Mutating a nanobody against bacterial holo-[acyl-carrier-protein] synthase

A tryptophan lies among the helices that form this site on bacterial holo-[acyl-carrier-protein] synthase, with hydrophobic and charged side chains around it. The binder is a 116-residue nanobody. All structures and binding outcomes here come from prediction, not from laboratory measurement.

Target sequence: MIAGIGTDIVEVDRVASKLQKGDDFLKHVFSEEEIAYCSRQKNPAIHYAARWAVKEAYLKAAGVDFIGNHKLSCIGIKNELNGKPFIVLSGREADLFEQRQYKCIHVSISHTTQYAVAYVVIESER

Starting nanobody: QVQLQESGGGLVQPGGSLRLSCAASGDISTIYFMGWYRQSPGKQRELVATIFRDGDTEHVYSVKGRFTISRENAKNAWYLQMNSLKPEDTGVYYCHAFLSGFDESWGQGTQVTVSS

This is the structural model for those sequences.
Amino acid sequence: MIAGIGTDIVEVDRVASKLQKGDDFLKHVFSEEEIAYCSRQKNPAIHYAARWAVKEAYLKAAGVDFIGNHKLSCIGIKNELNGKPFIVLSGREADLFEQRQYKCIHVSISHTTQYAVAYVVIESER
Amino acid sequence: QVQLQESGGGLVQPGGSLRLSCAASGDISTIYFMGWYRQSPGKQRELVATIFRDGDTEHVYSVKGRFTISRENAKNAWYLQMNSLKPEDTGVYYCHAFLSGFDESWGQGTQVTVSS
């Protein structure tokens, strides 16, 4: 059963500009692993924007009341060997996912040089 | 949209204390976390402390043990208690909120001056 669906789109330039100005807060949004991965890429801002879009899409799919109760750095993304993205939850976010009796998470990501978009579907057994 | 209003700045002698307040209004459900930044003359704005809705806090090394950020959810306000103030703490202090849409809101700034 589909428990929720979420989508988010973000301007790459908006992310790029804040990365230049507000480095100190990046660790509140992105894990150390995400920062290391995104910073190694040819155009880091696209990869940061994609991960941001995933985090917001996940929270929308989960139907949360107060986004500030959630740890953004604990909502992560990794890639399978074939490049397919998947969401990895850690810490408090993993606990909340289990408490809600969710089964699995699906994610799809697309981007241009200007925008990143993510779609998230959460399934539950009911 | 989130609007932030600071208060509590002023002139104080070294070793003294001040308490800064920031009140938030508007779409407060879109706030991920809040904090205080400061800007010394001729320098870039720097993070001082961050607080999350669950009460977790982080402070930079230069203020750790002297400054305490706190939050009052019922009033949509957060505070910076500044103790043992030093001349290097002089600057304009801005409250800050990080928002959905990878966005942020800033207050107008309040002056803190530490001098004998």

Residues are numbered sequentially along each chain, not by an antibody scheme. Mutations are always in the binder, and each variant is built on, and compared with, the best design so far.

1. What does G101P do in CDR3? It scores far below the starting design. The backbone of G101 hydrogen-bonds to the target's E56, whereas the variant cannot be placed on the target with confidence. Proline has no amide hydrogen and restricts the backbone, either of which could disrupt this contact.

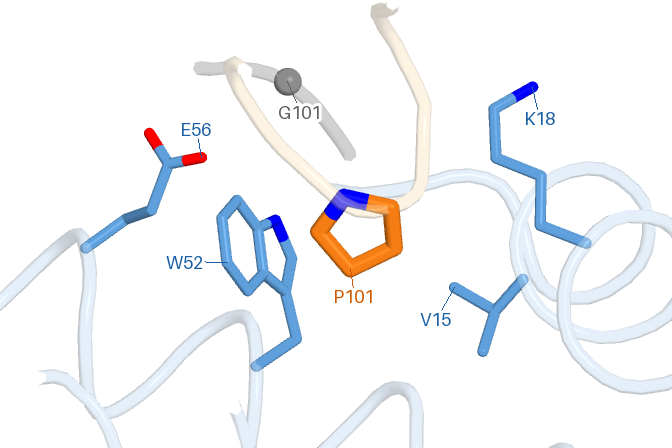
G101P laid onto the earlier pose near target V15, K18, W52 and E56, with the old side chain gray, the new one orange and target residues blue. Throughout, dashed lines are the polar contacts of just the one model drawn; the text goes by what most predictions agree on, which may be fewer bonds.

2. How does S29R in CDR1 fare? It comes out ahead in the prediction and is carried forward. Serine only grazes the target's D65, F66 and I67, while arginine lies against F66 and forms a backbone-to-backbone hydrogen bond with I67. Binder I28 also reaches F66, and binder R53 gains a hydrogen bond to target N69. The longer side chain probably helps seat CDR1 along this stretch.

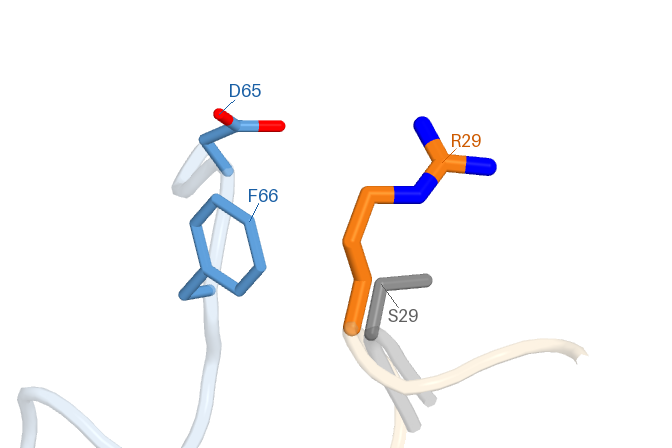
S29R beside target D65 and F66.

3. What happens with F102Y in CDR3? The variant falls far behind the best design so far in the prediction. F102 nestles among the target's R14, V15, K18, F30 and W52, but tyrosine yields no reliable binding arrangement. This pocket may have neither room nor a partner for the added hydroxyl.

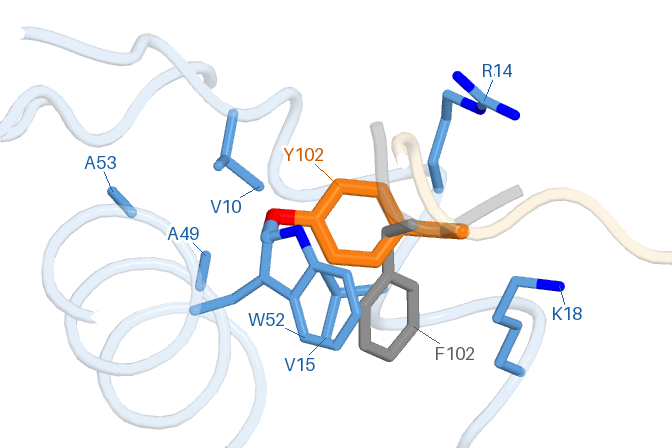
F102Y among target residues including R14, V15, K18 and W52.

4. What comes of Y32R/S100P, in CDR1 and CDR3? The pair scores far below the best design so far. Y32 touches the target's W52, L59, I67 and L72 and hydrogen-bonds to E56. Arginine makes a salt bridge with E56 and keeps W52, but gives up the aliphatic residues, and binder I28 and R29 lose their hold on target F66 and I67. Position 100 makes little contact either way. Lost hydrophobic contact is a plausible cause, though proline may contribute.

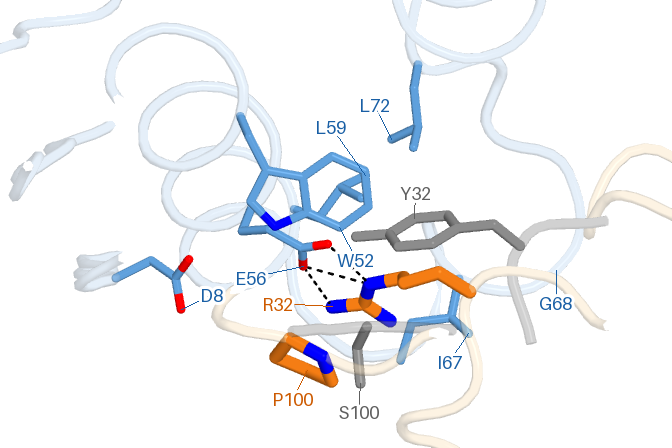
Y32R/S100P with target residues including W52, E56, L59, I67 and L72.

5. How does F33K/R53Q, in CDR1 and CDR2, compare? It comes out far behind, with no dependable predicted complex. F33 normally rests against the target's F25, H28 and V29, and R53 runs along F66, G68 and N69. Lysine would bring charge to a largely nonpolar patch and glutamine would shorten the reach, but the two effects cannot be separated.

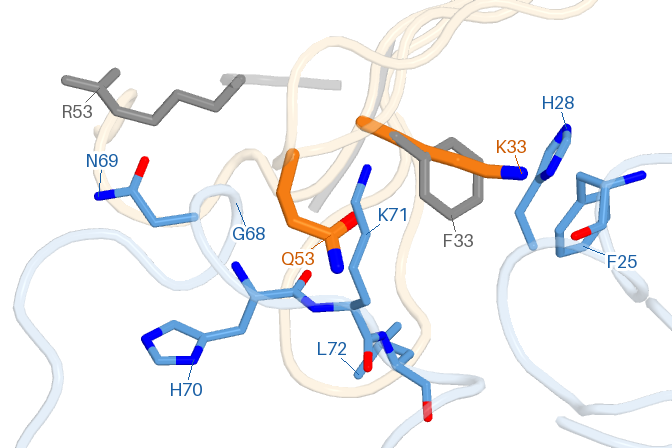
F33K/R53Q laid onto the earlier pose, near target F25, H28, G68 and N69.

6. What is the effect of F102N? It scores far below the best design so far, and its position on the target is uncertain. Asparagine is small and polar, so it probably cannot replace the ring's contact with target V15, F30 and W52.

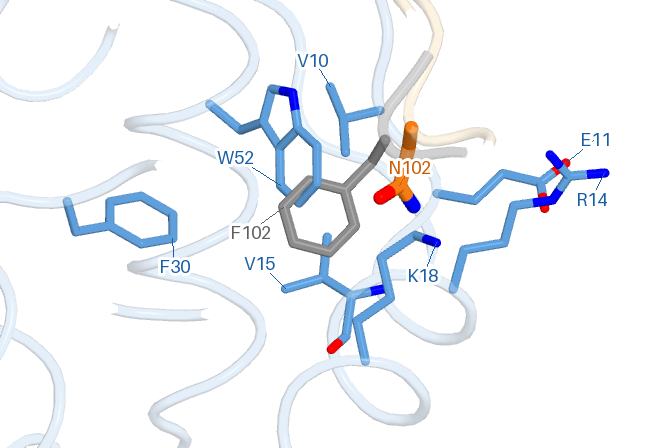
F102N near target R14, V15, K18, F30 and W52.

7. What about E58T/F102D, in CDR2 and CDR3? The prediction puts it far behind and offers no trustworthy complex. Threonine replaces a glutamate that pairs with target K27 and touches H28, while aspartate puts a charge in the phenylalanine's pocket. The other mutations at 102 suggest that F102D could suffice, despite the target's nearby R14 and K18, but it is not tested alone.

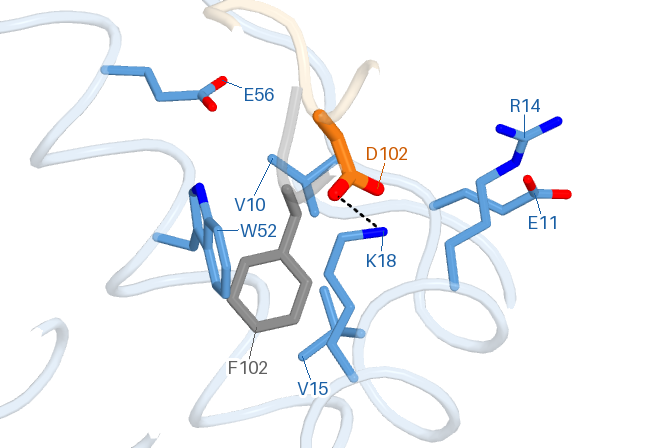
F102D near target R14, V15, K18 and W52.

8. Where does F33H/D54G, in CDR1 and CDR2, land? It scores far below the best design so far, without a convincing placement. Histidine offers a more polar ring to the target's F25, H28 and V29, and glycine removes the salt bridges from D54 to target K71 and R92. Either change could be responsible.

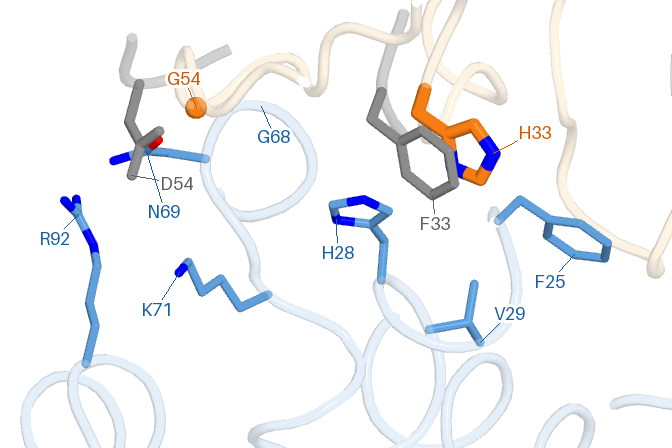
F33H/D54G with target residues including F25, H28, V29, K71 and R92.

9. What does R53H do on its own? It comes out behind in the prediction. Histidine keeps arginine's contacts with target G68 and N69, including the hydrogen bond, but does not reach F66, and binder I28 loses F66 too. Arginine's length seems useful for covering that aromatic ring.

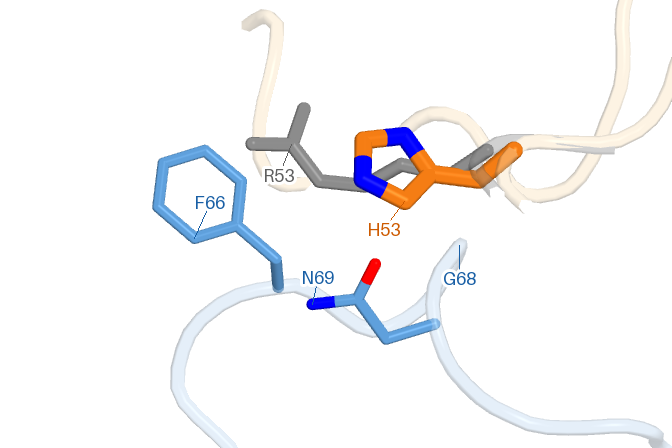
R53H beside target F66, G68 and N69.

10. How does T30F/R53S, in CDR1 and CDR2, perform? This variant scores below the best design so far. T30 only brushes target I67, and phenylalanine finds no lasting partner. Serine keeps target G68 and hydrogen-bonds to the H70 backbone, but loses F66 and N69, while binder I28 again leaves F66. This resembles R53H, although T30F may share the cost.

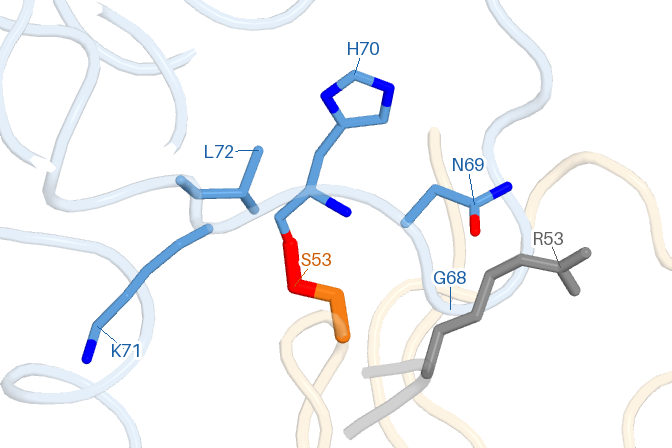
R53S near target G68, N69 and H70, with the old binder laid onto the new pose.

11. What follows from D54Q in CDR2? It scores about level with the best design so far and is not kept. The salt bridges to target K71 and R92 give way to faint contact with G68 and K71, while binder E58 gains a hydrogen bond to target H28. Those bridges appear dispensable, perhaps because exposed charges are already well served by water.

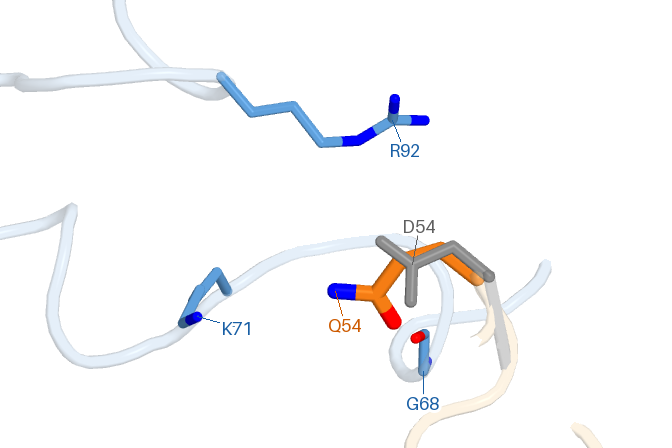
D54Q near target G68, K71 and R92.

12. What is the result of D54E/G101D? It comes out far behind in the prediction. Glutamate loses the bridges to target K71 and R92. D101 makes backbone hydrogen bonds to target R14 and E56, but brings its negative charge close to D8 and E56, and several CDR1 contacts disappear. Since D54Q loses the same bridges harmlessly, repulsion at 101 is the likelier cause, though it is not isolated.

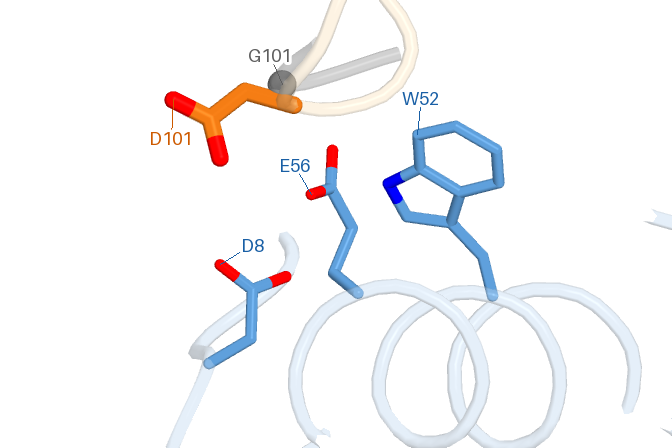
G101D near target D8, W52 and E56.

13. How does Y32R/F52I, in CDR1 and CDR2, turn out? It scores below the best design so far. R32 pairs with target E56 and touches L72, but lacks tyrosine's contacts with W52, L59 and I67. Isoleucine at binder position 52 trades target H28 for K71, and binder R29 loses F66 and I67. Both Y32R variants suggest that a salt bridge cannot replace the ring, but each carries a second mutation.

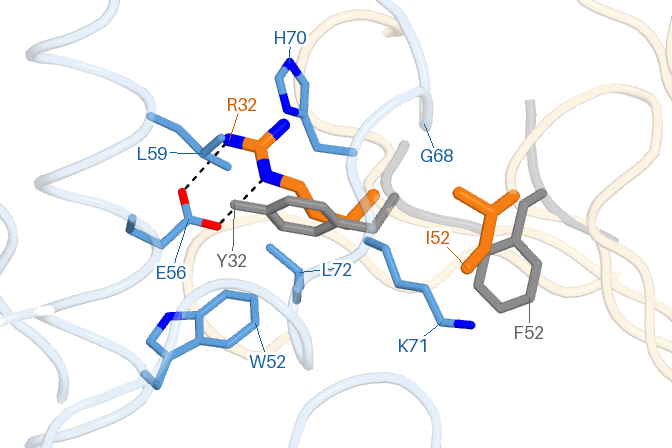
Y32R/F52I with target residues including W52, E56, L59, K71 and L72.

14. What does S100K change in CDR3? The prediction is essentially a tie, so serine stays. Serine skims the target's W52, E56 and I67, and lysine is just as loosely associated with E56, K60 and I67. It forms no salt bridge with the nearby glutamate.

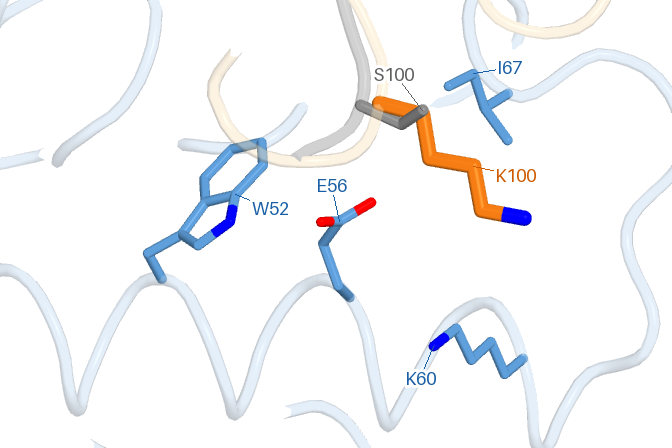
S100K near target W52, E56, K60 and I67.

15. What happens with T30R/F52W, in CDR1 and CDR2? It scores above the best design so far, and both mutations are carried forward. The binder's new tryptophan keeps phenylalanine's contact with target H28 and also reaches K71, while arginine, like threonine, merely grazes I67. New hydrogen bonds reach target D24 and G68, although binder I28 loses F66 and R29 loses its bond to I67. The larger ring is a plausible source of the gain, but neither mutation is tested alone.

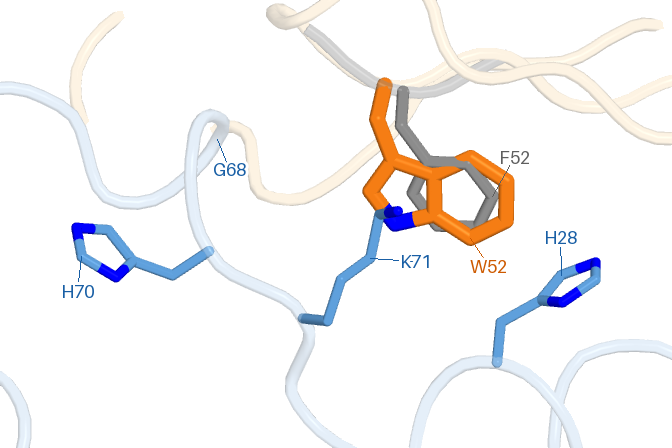
F52W near target H28, G68, H70 and K71.

16. How does E58W in CDR2 compare? It comes out ahead in the prediction and is kept. By now glutamate makes only slight contact with target K27 and H28, whereas tryptophan lies against D24 and H28, probably covering more of this helix. Binder I28 regains target F66, R29 pairs with D65, and framework Y37 hydrogen-bonds to K21, while the recent bonds to D24 and G68 are lost.

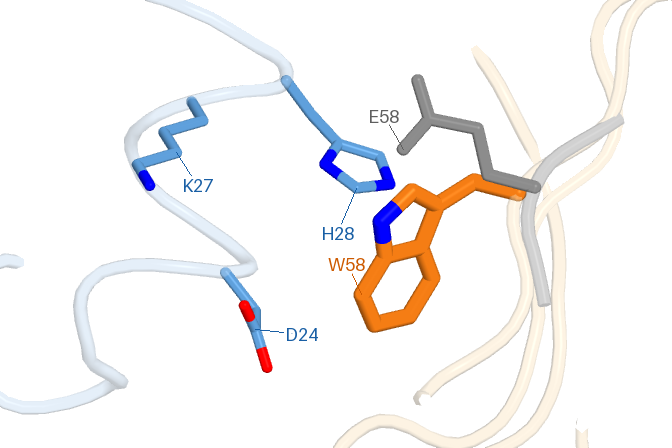
E58W beside target D24, K27 and H28.

17. What does S100D do? It scores about the same as the best design so far and is not adopted. Serine's light contacts give way to a negative charge near target E56. The contacts do not explain why this costs so little.

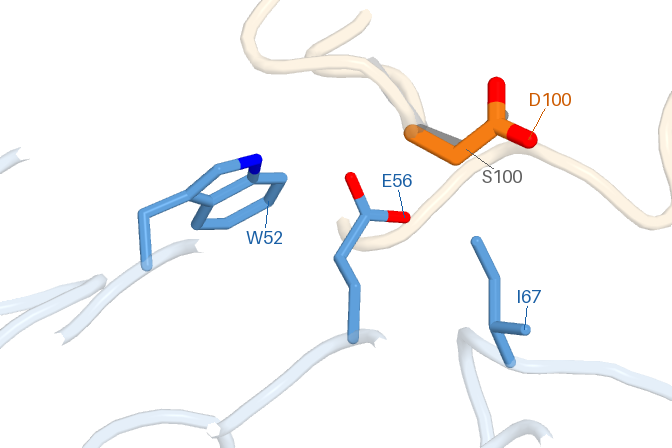
S100D near target W52, E56 and I67.

The best design overall is variant 16, which carries S29R/T30R/F52W/E58W. It scores far above the start, with a confidently predicted interface.

Final nanobody: QVQLQESGGGLVQPGGSLRLSCAASGDIRRIYFMGWYRQSPGKQRELVATIWRDGDTWHVYSVKGRFTISRENAKNAWYLQMNSLKPEDTGVYYCHAFLSGFDESWGQGTQVTVSS

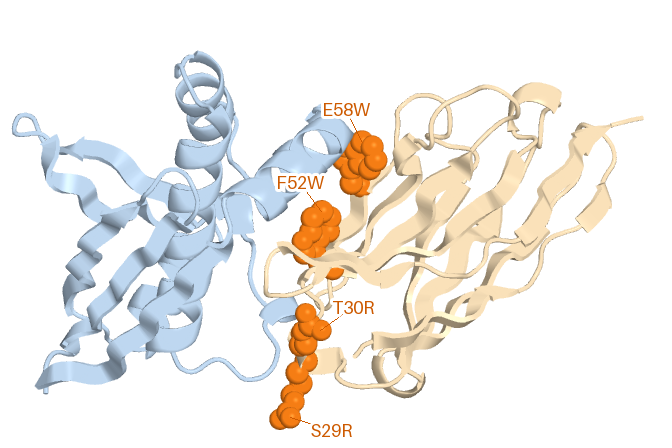
The final complex, with the target pale blue, the binder pale orange and side chains that differ from the start as orange spheres.

The predictions favor an aromatic core on the binder, with F102 in the pocket by target V15, F30 and W52. They also favor keeping Y32 against target W52, L59, I67 and L72, and F33 against F25, H28 and V29, though both are changed only in pairs. Binder F98 touches the same region but is untested. Around this core, they favor long arginines at binder 29 and 53 along target F66, and tryptophans near target H28, at binder 58 and probably 52.

Charge pairing appears to matter less, as binder 54 tolerates glutamine and 100 takes either charge. The changes to avoid are polar replacements for F102, even tyrosine, and proline at G101. Aspartate at 101 and charged or polar replacements for Y32 and F33 also look unfavorable.